# Editing a nanobody against a Pseudomonadota nucleoside triphosphate pyrophosphatase

Target sequence: MSAPLPLPQLVLASGSRTRAAMLEQAGVSAILDKPLVDEDEVKAAGRAEGVPADIVAEALAELKAQRITRRHPGALVVGADQMLECEGRWFDKPADLAAARAQLLDLRGRTHRLVSCAVVVRDGERIWHKVDSARLTMRNFTEAFLDEYLTRVGDDVLHSVGAYQLEGLGAQLFQRVEGDFFTILGLPLLPLLGFLRVHGVGRE

Starting nanobody, numbered sequentially: QLQLVESGGGLVQAGGSMRLSCAASRNLIFLEMGWHRQAPGKQRELVAKIKDDWIDYADSVKGRFTISRDNTKNTVYLQMNSLKVEDTAVYYCAARGLFGREIYWGQGTQVTVSS

This is the structural model for those sequences.
């Protein structure tokens, strides 16, 4: 019979600065450990099989956590992923600002869906997940506005699907946003915090 | 649609070795692959499974059996050494798909260990 179990460590299996910041600003301490996952391979397989974006996001989130879990025995490992879908087309992070511009022109005046998933794995076993989505309607902004926007935001938007960050200047792109703010930023944070509290992690 | 096909079974003397293989009929990504077995009159039991670099073995086979996957991720192997008569069973390949977490089963291959 051992002493009371220690509080589990939390590991974020992500290279996303935004996800790390969301946890930190919510007062949740996490070890950051970026997984090596071939996301293009998974997305290509999902597309070939006709898999919905929601299921692909869940799969990527789980795979990221599974890649990390062995290095952190006993820890709660959070994997996450976000997919952008507009009228059946998936949009990935743009490679450069020219690609970002092209994506934003494609999304202009349309409603797209952001799907964010978090998965928690402990010692190789998935013990929790949440898939959530938001709908975002872009203004029919001018090309002149778009060029000024990209000049102002620079390379930072290349790390986000859709080439925007709603929490910043990206707000100027939108007519309407329907859904949870944290889900849009890339993490279903409120359900995740609820789960973490049950496991003794985070603030009461 | 998706088929898991086992091969490598048969008759072997106690103390001997045998290698089972299992291949998926389609190029899917699997979260995990593994082997189960069912002896006559017994329930199907886990023998070994592998997900990424996480491997789990039944206590009865630890140190004698080794599971591995090939580079394509569509084939899984079970190397069985120091075989015992009680290892006699039908061995089933199993795989869990990455998308939707469905479990796929093979038709099974007989392994018979004679004394």
């Amino acid at each position: 019979m051992s002493a009371p179990l220690p509080l589990p460590q939390l590991v974020l299996a992500s290279g996303s600065r935004t996800r790390a910041a969301m946890l930190e600003q919510a007062g949740v301490s996490a070890i950051l450990d970026k997984p090596l996952v071939d996301e293009d391979e998974v997305k290509a397989a999902g597309r070939a099989e006709g898999v919905p974006a929601d299921i692909v996001a869940e799969a990527l989130a789980e795979l990221k956590a599974q890649r990390i879990t062995r290095r952190h025995p006993g820890a709660l490992v959070v994997g996450a992923d976000q997919m952008l879908e507009c009228e059946g087309r998936w949009f990935d992070k743009p490679a450069d600002l020219a690609a970002a511009r092209a994506q934003l022109l494609d999304l202009r005046g349309r409603t797209h869906r952001l799907v964010s998933c978090a998965v928690v794995v402990r010692d190789g076993e998935r013990i929790w997940h949440k898939v959530d989505s938001a709908r975002l309607t872009m203004r029919n902004f001018t090309e002149a506005f778009l060029d000024e926007y990209l000049t102002r935001v620079g390379d930072d938007v290349l790390h986000s699907v859709g080439a925007y960050q709603l929490e910043g200047l990206g707000a100027q792109l939108f007519q309407r946003v329907e859904g949870d703010f944290f889900t849009i930023l890339g993490l279903p944070l409120l359900p995740l915090l609820g789960f973490l509290r049950v496991h003794g992690v985070g603030r009461e | 649609q998706l088929q898991l096909v086992e091969s490598g079974g048969g008759l072997v003397q106690a103390g001997g070795s045998m290698r089972l293989s299992c291949a998926a009929s389609r190029n899917l990504i699997f979260l995990e692959m593994g082997w189960h077995r069912q002896a006559p009159g017994k329930q199907r039991e886990l023998v070994a499974k592998i997900k990424d670099d996480w491997i789990d073995y039944a206590d009865s086979v630890k140190g004698r059996f080794t599971i591995s996957r090939d580079n394509t991720k569509n084939t899984v192997y079970l190397q069985m050494n120091s075989l015992k008569v009680e290892d006699t069973a039908v061995y089933y390949c199993a795989a869990r798909g990455l998308f939707g977490r469905e479990i796929y089963w093979g038709q099974g291959t007989q392994v018979t260990v004679s004394s």

All structures and binding effects described here are predicted by computation rather than measured.

## Mutant 1: p.Arg101Trp

The starting design is the first reference. Its Arg101, in CDR3, forms a salt bridge with target Glu62 and lies against the like-charged target Arg126. Carrying p.Arg101Trp, the binder is predicted to be far weaker than the reference. No reliable pose emerges, suggesting that a bulky ring cannot replace the flexible, charged arginine.

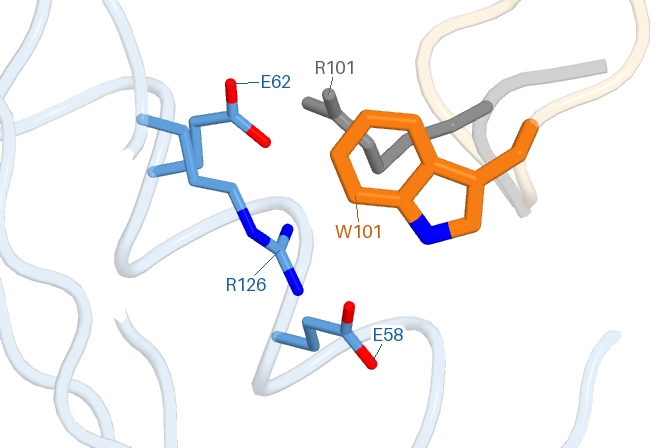
The p.Arg101Trp edit, with the old side chain gray, the new one orange, and target Glu58, Glu62 and Arg126 blue. These views use one predicted model apiece and draw its polar contacts as dashes; only those that persist from model to model count as bonds in the text.

## Mutant 2: p.Phe99Thr and p.Arg101Lys

Near the binder's salt-bridging Arg101, Phe99 nestles among target Val42, Ala45, Gly46, Glu49, Val51, Ile55, Val56 and Ala59. Our model estimates that these edits greatly diminish binding. The binder cannot be placed confidently. Threonine is probably too small and polar for this largely hydrophobic pocket, although the lysine may share responsibility.

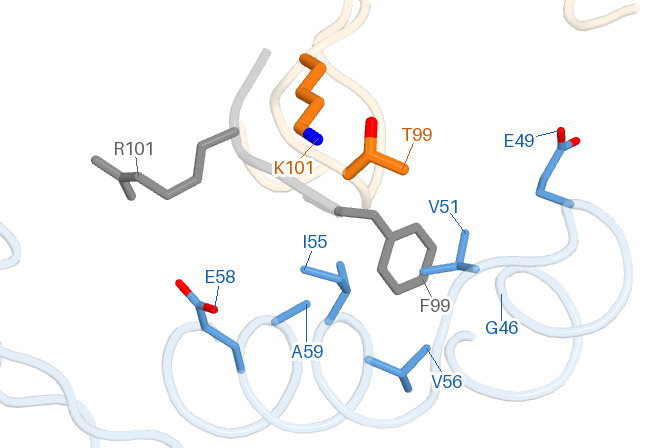
The p.Phe99Thr and p.Arg101Lys edits, with target residues including Val51, Ile55 and Glu58.

## Mutant 3: p.Leu98Val

Leu98 in CDR3 rests on target Val42 and Ala59. The p.Leu98Val mutant is predicted to bind much less tightly than the reference. Its pose is uncertain; the shorter, β-branched valine may fail to reach this nonpolar patch.

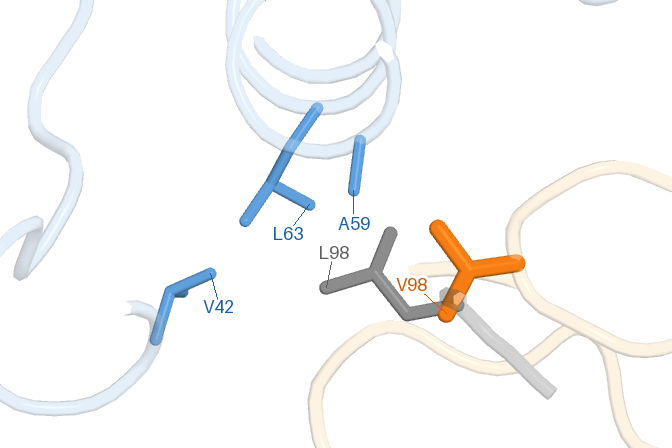
The p.Leu98Val edit overlaid on the reference pose, with target Val42, Ala59 and Leu63.

## Mutant 4: p.Arg101Ser

The binder is changed by p.Arg101Ser, shortening the side chain that meets target Glu62 and Arg126. What follows for predicted binding is severe impairment. No dependable pose is found. Since a small residue fares as poorly as a large one, losing arginine itself seems to be the problem.

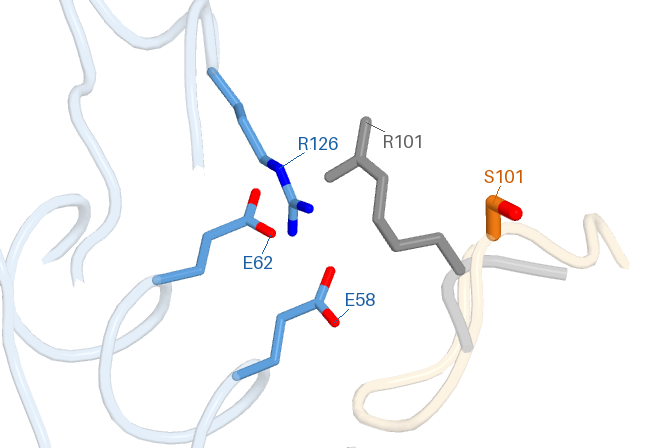
The p.Arg101Ser edit, with target Glu58, Glu62 and Arg126.

## Mutant 5: p.Asp52Tyr and p.Arg101Ser

Asp52 in CDR2 forms a salt bridge with target Arg67, as binder Arg101 does with target Glu62. The takeaway for editing both is that predicted binding deteriorates.

The binder shifts: its Tyr52 hydrogen-bonds to target Glu62 and touches target Leu63 and Gln66, its Ser101 has no stable partner, and CDR1 contacts rearrange. Tyrosine may partly offset p.Arg101Ser, which fares worse alone, by supporting another pose.

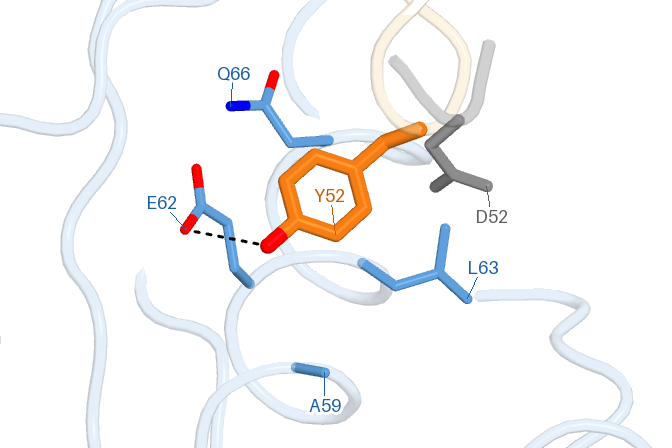
The p.Asp52Tyr edit, with the reference overlaid on the new pose beside target Ala59, Glu62, Leu63 and Gln66.

## Mutant 6: p.Ile29Tyr and p.Arg101Tyr

Ile29 in CDR1 touches target Glu41, Val42 and Ala45, while binder Arg101 pairs with target Glu62. According to the structural model, the two tyrosines sharply decrease binding. No convincing pose remains. Losing arginine could suffice to explain this, so the effect of p.Ile29Tyr is unresolved.

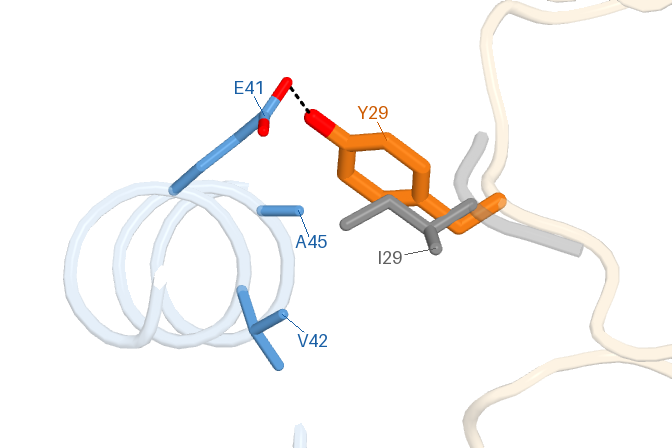
The p.Ile29Tyr edit, with target Glu41, Val42 and Ala45.

## Mutant 7: p.Ile29Leu and p.Gly100Asn

Binder Ile29 lies against target Glu41, Val42 and Ala45, and Gly100 in CDR3 grazes target Ile55. Carrying both edits, the binder is expected to bind about as well as the reference, which is retained. Its Leu29 keeps target Val42 and Ala45, and its Asn100 makes no lasting contact. Both positions appear to allow some variation.

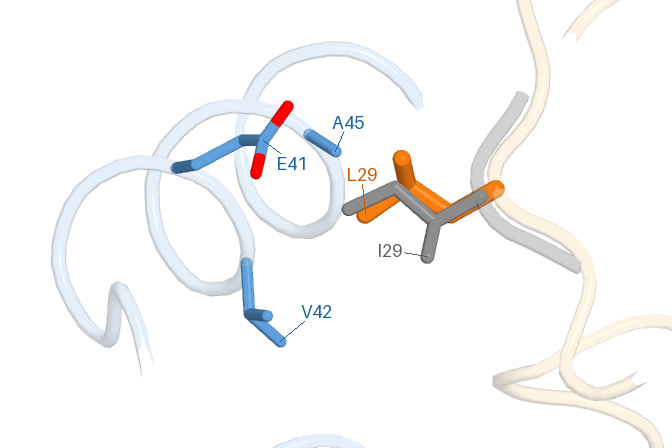
The p.Ile29Leu edit, with target Glu41, Val42 and Ala45.

## Mutant 8: p.Asp53Ile and p.Gly97Pro

Asp53 in CDR2 hydrogen-bonds through its backbone to target Arg70; Gly97 in CDR3 has no stable target contact. Our model estimates that these edits boost binding, and this mutant becomes the reference.

Binder Ile53 now lies against target Arg67. Binder Asp52 reaches target Leu63, binder Trp54 hydrogen-bonds to the backbone of target Gln66, and binder Asp56 forms a salt bridge with target Arg70. Some packing on target Val42, Asp123 and Gly124 is lost. Isoleucine may reseat CDR2, while proline, without engaging the target, may stiffen CDR3; this mutant cannot separate their effects.

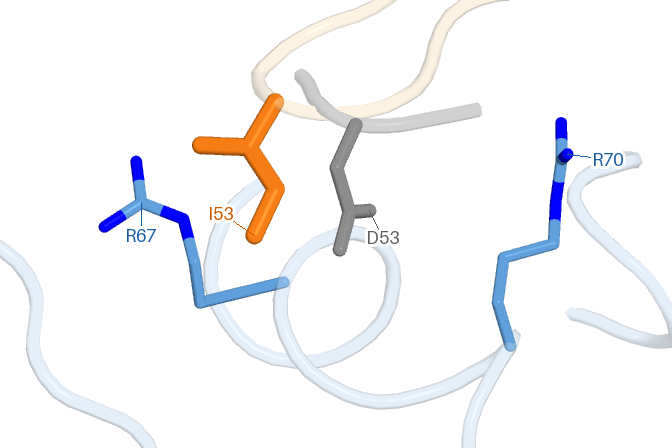
The p.Asp53Ile edit, with target Arg67 and Arg70.

## Mutant 9: p.Trp54Glu

Trp54 in CDR2 rests on target Arg70 and bonds to the backbone of target Gln66. The p.Trp54Glu mutant is predicted to bind less tightly than the reference. Glutamate gains a salt bridge with target Arg70 but loses the hydrogen bond. The charge pair apparently offers less than tryptophan's broad ring and hydrogen-bond donor.

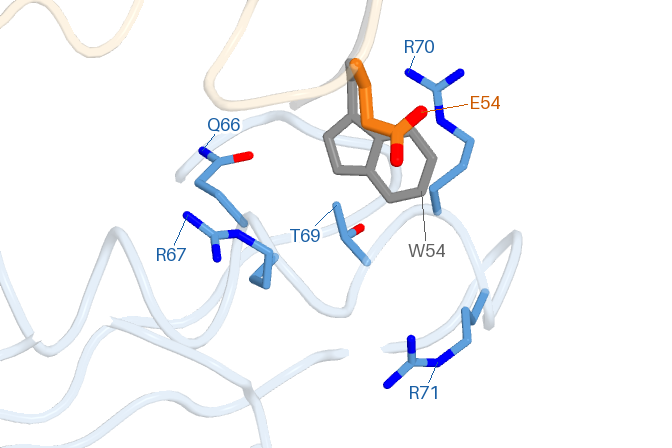
The p.Trp54Glu edit, with target residues including Gln66, Arg67 and Arg70.

## Mutant 10: p.Ile29Tyr and p.Lys49Leu

The binder is changed at Ile29, which touches target Ala45, and at Lys49 in CDR2, which forms a salt bridge with target Glu125. A large impairment of predicted binding follows, with no trustworthy pose. Crowding by tyrosine, loss of the charge pair, or both could be responsible.

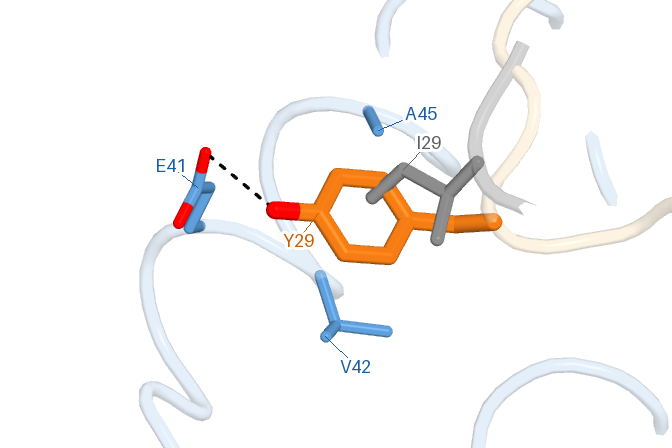
The p.Ile29Tyr edit, with target Glu41, Val42 and Ala45.

## Mutant 11: p.Gly100Asn and p.Arg101Gln

In this reference, binder Gly100 brushes target Ile55, and binder Arg101 lies against target Arg126 without its earlier salt bridge. The takeaway for these edits is that predicted binding deteriorates steeply. The pose is unresolved. Since mutant 7 tolerates p.Gly100Asn, suspicion falls on glutamine, hinting that arginine supplies more than one particular salt bridge.

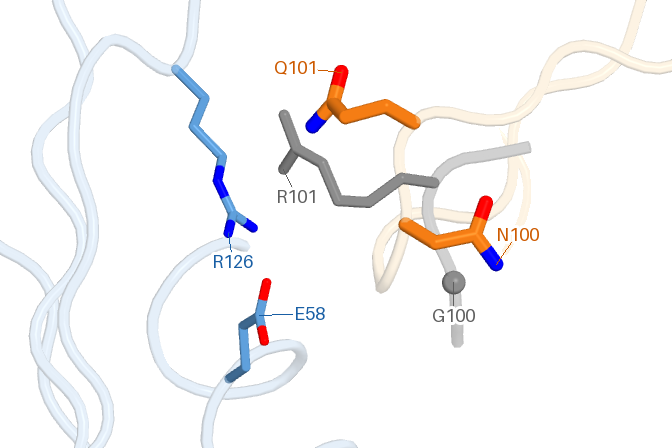
The p.Gly100Asn and p.Arg101Gln edits overlaid on the reference pose, with target Glu58 and Arg126.

## Mutant 12: p.Leu98Trp

Binder Leu98 still contacts target Val42 and Ala59. According to the structural model, p.Leu98Trp greatly decreases binding. The binder finds no clear placement. With both valine and tryptophan disfavored, this site seems to select for size and shape as well as hydrophobicity.

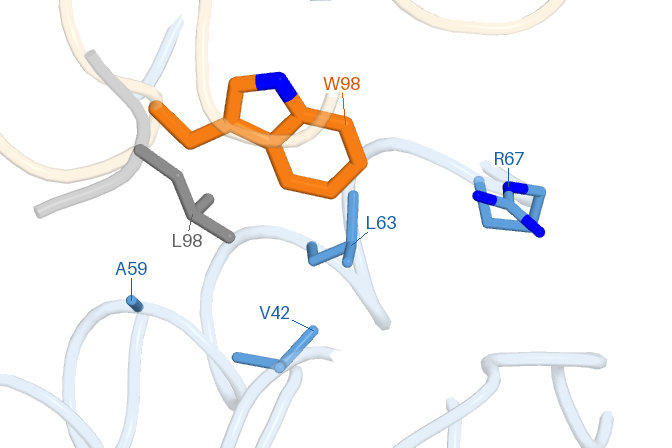
The p.Leu98Trp edit overlaid on the reference pose, with target Val42, Ala59, Leu63 and Arg67.

## Mutant 13: p.Leu31Met and p.Arg101Trp

Leu31 in CDR1 touches target Glu62, and binder Arg101 touches target Arg126. Carrying both edits, the binder is predicted to be far weaker than the reference. As with p.Arg101Trp alone, no reliable pose appears; methionine offers no evident rescue.

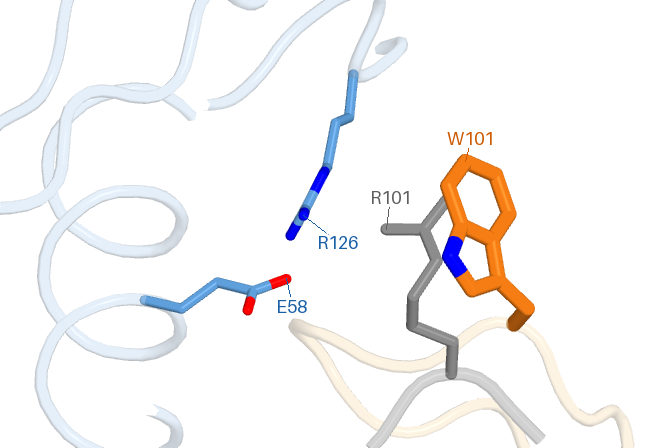
The p.Arg101Trp edit overlaid on the reference pose, with target Glu58 and Arg126.

## Mutant 14: p.Ile29Val

Binder Ile29 rests on target Ala45. Our model estimates that p.Ile29Val boosts binding, and the edit joins p.Asp53Ile and p.Gly97Pro in the reference.

The backbone of binder Val29 hydrogen-bonds to target Glu49. Elsewhere, binder Trp54 gains a hydrogen bond to the backbone of target Arg67, and binder Arg101 a salt bridge with target Glu58. Trimming one carbon may let the loops settle more favorably.

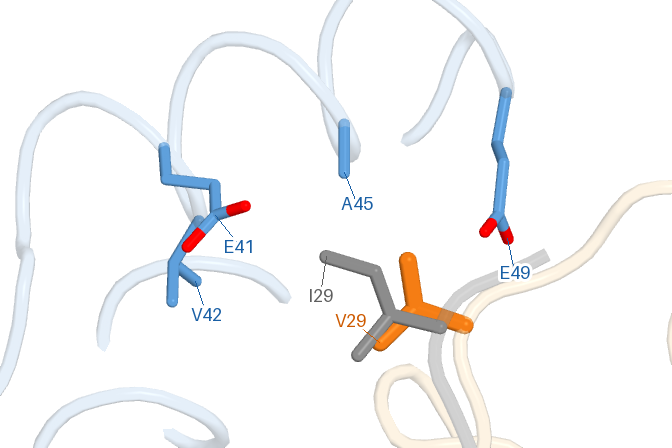
The p.Ile29Val edit, with target Glu41, Val42, Ala45 and Glu49.

## Mutant 15: p.Asp52Thr

Binder Asp52 touches target Leu63 and forms a salt bridge with target Arg67. The p.Asp52Thr mutant is predicted to bind far less tightly than the reference. Its placement is uncertain, probably because neutral threonine gives up the charge pair without compensation.

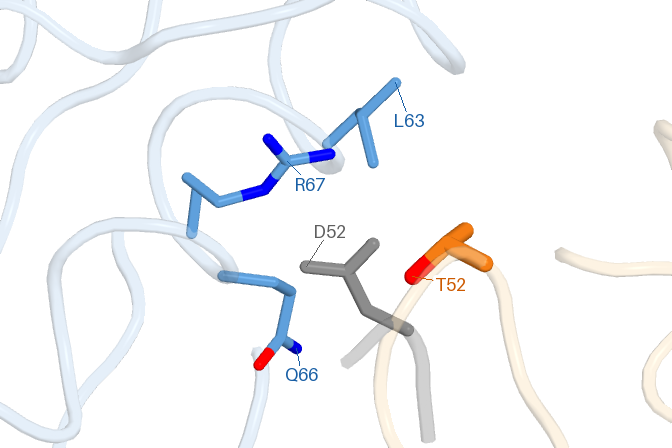
The p.Asp52Thr edit, with target Leu63, Gln66 and Arg67.

## Mutant 16: p.Ile53Asp

The binder is changed by p.Ile53Asp, reverting the residue that lies against target Arg67. What follows for predicted binding is impairment. Aspartate makes no persistent contact, and binder Trp54 loses its hydrogen bonds to the target backbone. Because binder Pro97 remains, this isolates a benefit of isoleucine, which plausibly positions the neighboring tryptophan.

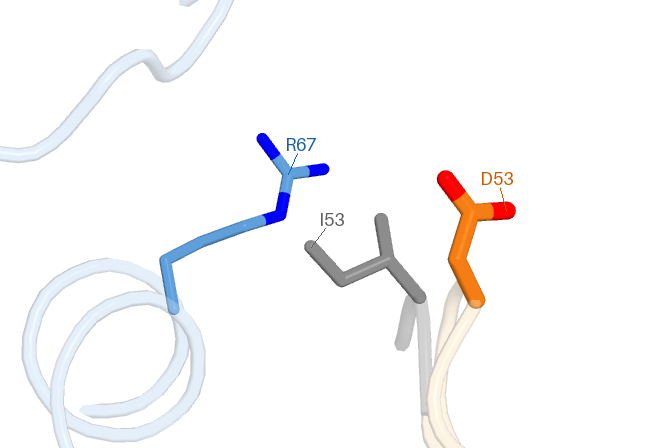
The p.Ile53Asp edit, with target Arg67.

## Mutant 17: p.Asp52Leu and p.Arg101Tyr

Binder Asp52 pairs with target Arg67, while binder Arg101 pairs with target Glu58 and hydrogen-bonds to target His129. According to the structural model, these edits drastically decrease binding. No credible pose results, consistent with removing charge pairs from both CDR2 and CDR3.

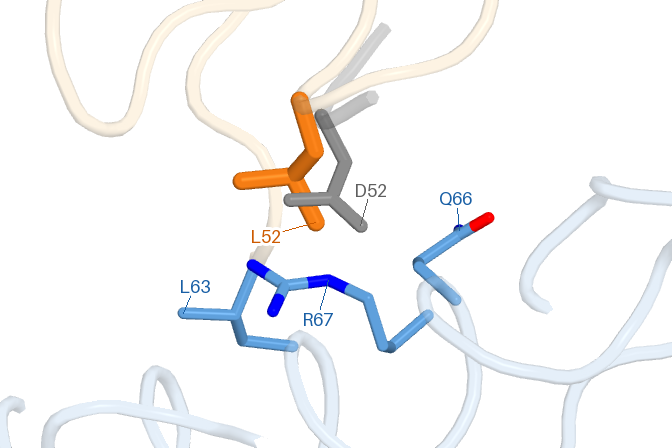
The p.Asp52Leu edit overlaid on the reference pose, with target Leu63, Gln66 and Arg67.

## The final design

The best design is mutant 14, which carries p.Ile29Val, p.Asp53Ile and p.Gly97Pro. It is predicted to bind far better than the starting nanobody, with a confidently modelled interface.

Final sequence: QLQLVESGGGLVQAGGSMRLSCAASRNLVFLEMGWHRQAPGKQRELVAKIKDIWIDYADSVKGRFTISRDNTKNTVYLQMNSLKVEDTAVYYCAARPLFGREIYWGQGTQVTVSS

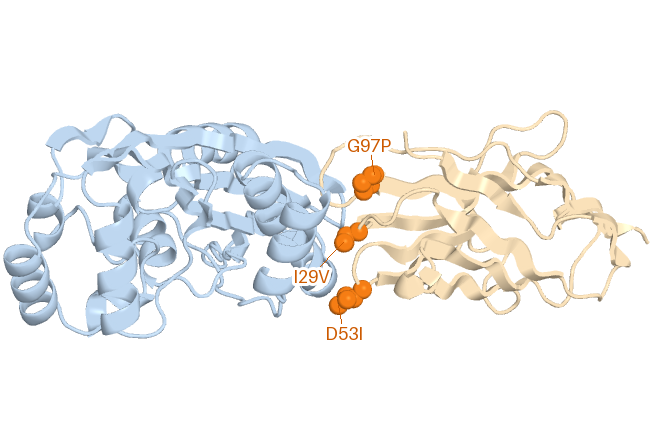
The final complex, with the target pale blue, the binder pale orange and side chains that differ from the start as orange spheres.

## What this target wants

In CDR3, the predictions favor leucine at 98 and phenylalanine at 99 against the hydrophobic surface around target Val42 and Ala59, though Phe99 is never edited alone. They also favor arginine at 101, near target Glu58 and His129, despite the like charge of target Arg126.

In CDR2, they favor aspartate at 52 to pair with target Arg67, nonpolar isoleucine at 53 to pack against it, and tryptophan at 54 to cover target Arg70 and bond to the helix backbone. In CDR1, compact valine suits position 29. The separate value of binder Pro97 is unknown.

The predictions argue against resizing binder Leu98, replacing binder Arg101, neutralizing binder Asp52, or making positions 53 and 54 acidic merely because target arginines are nearby.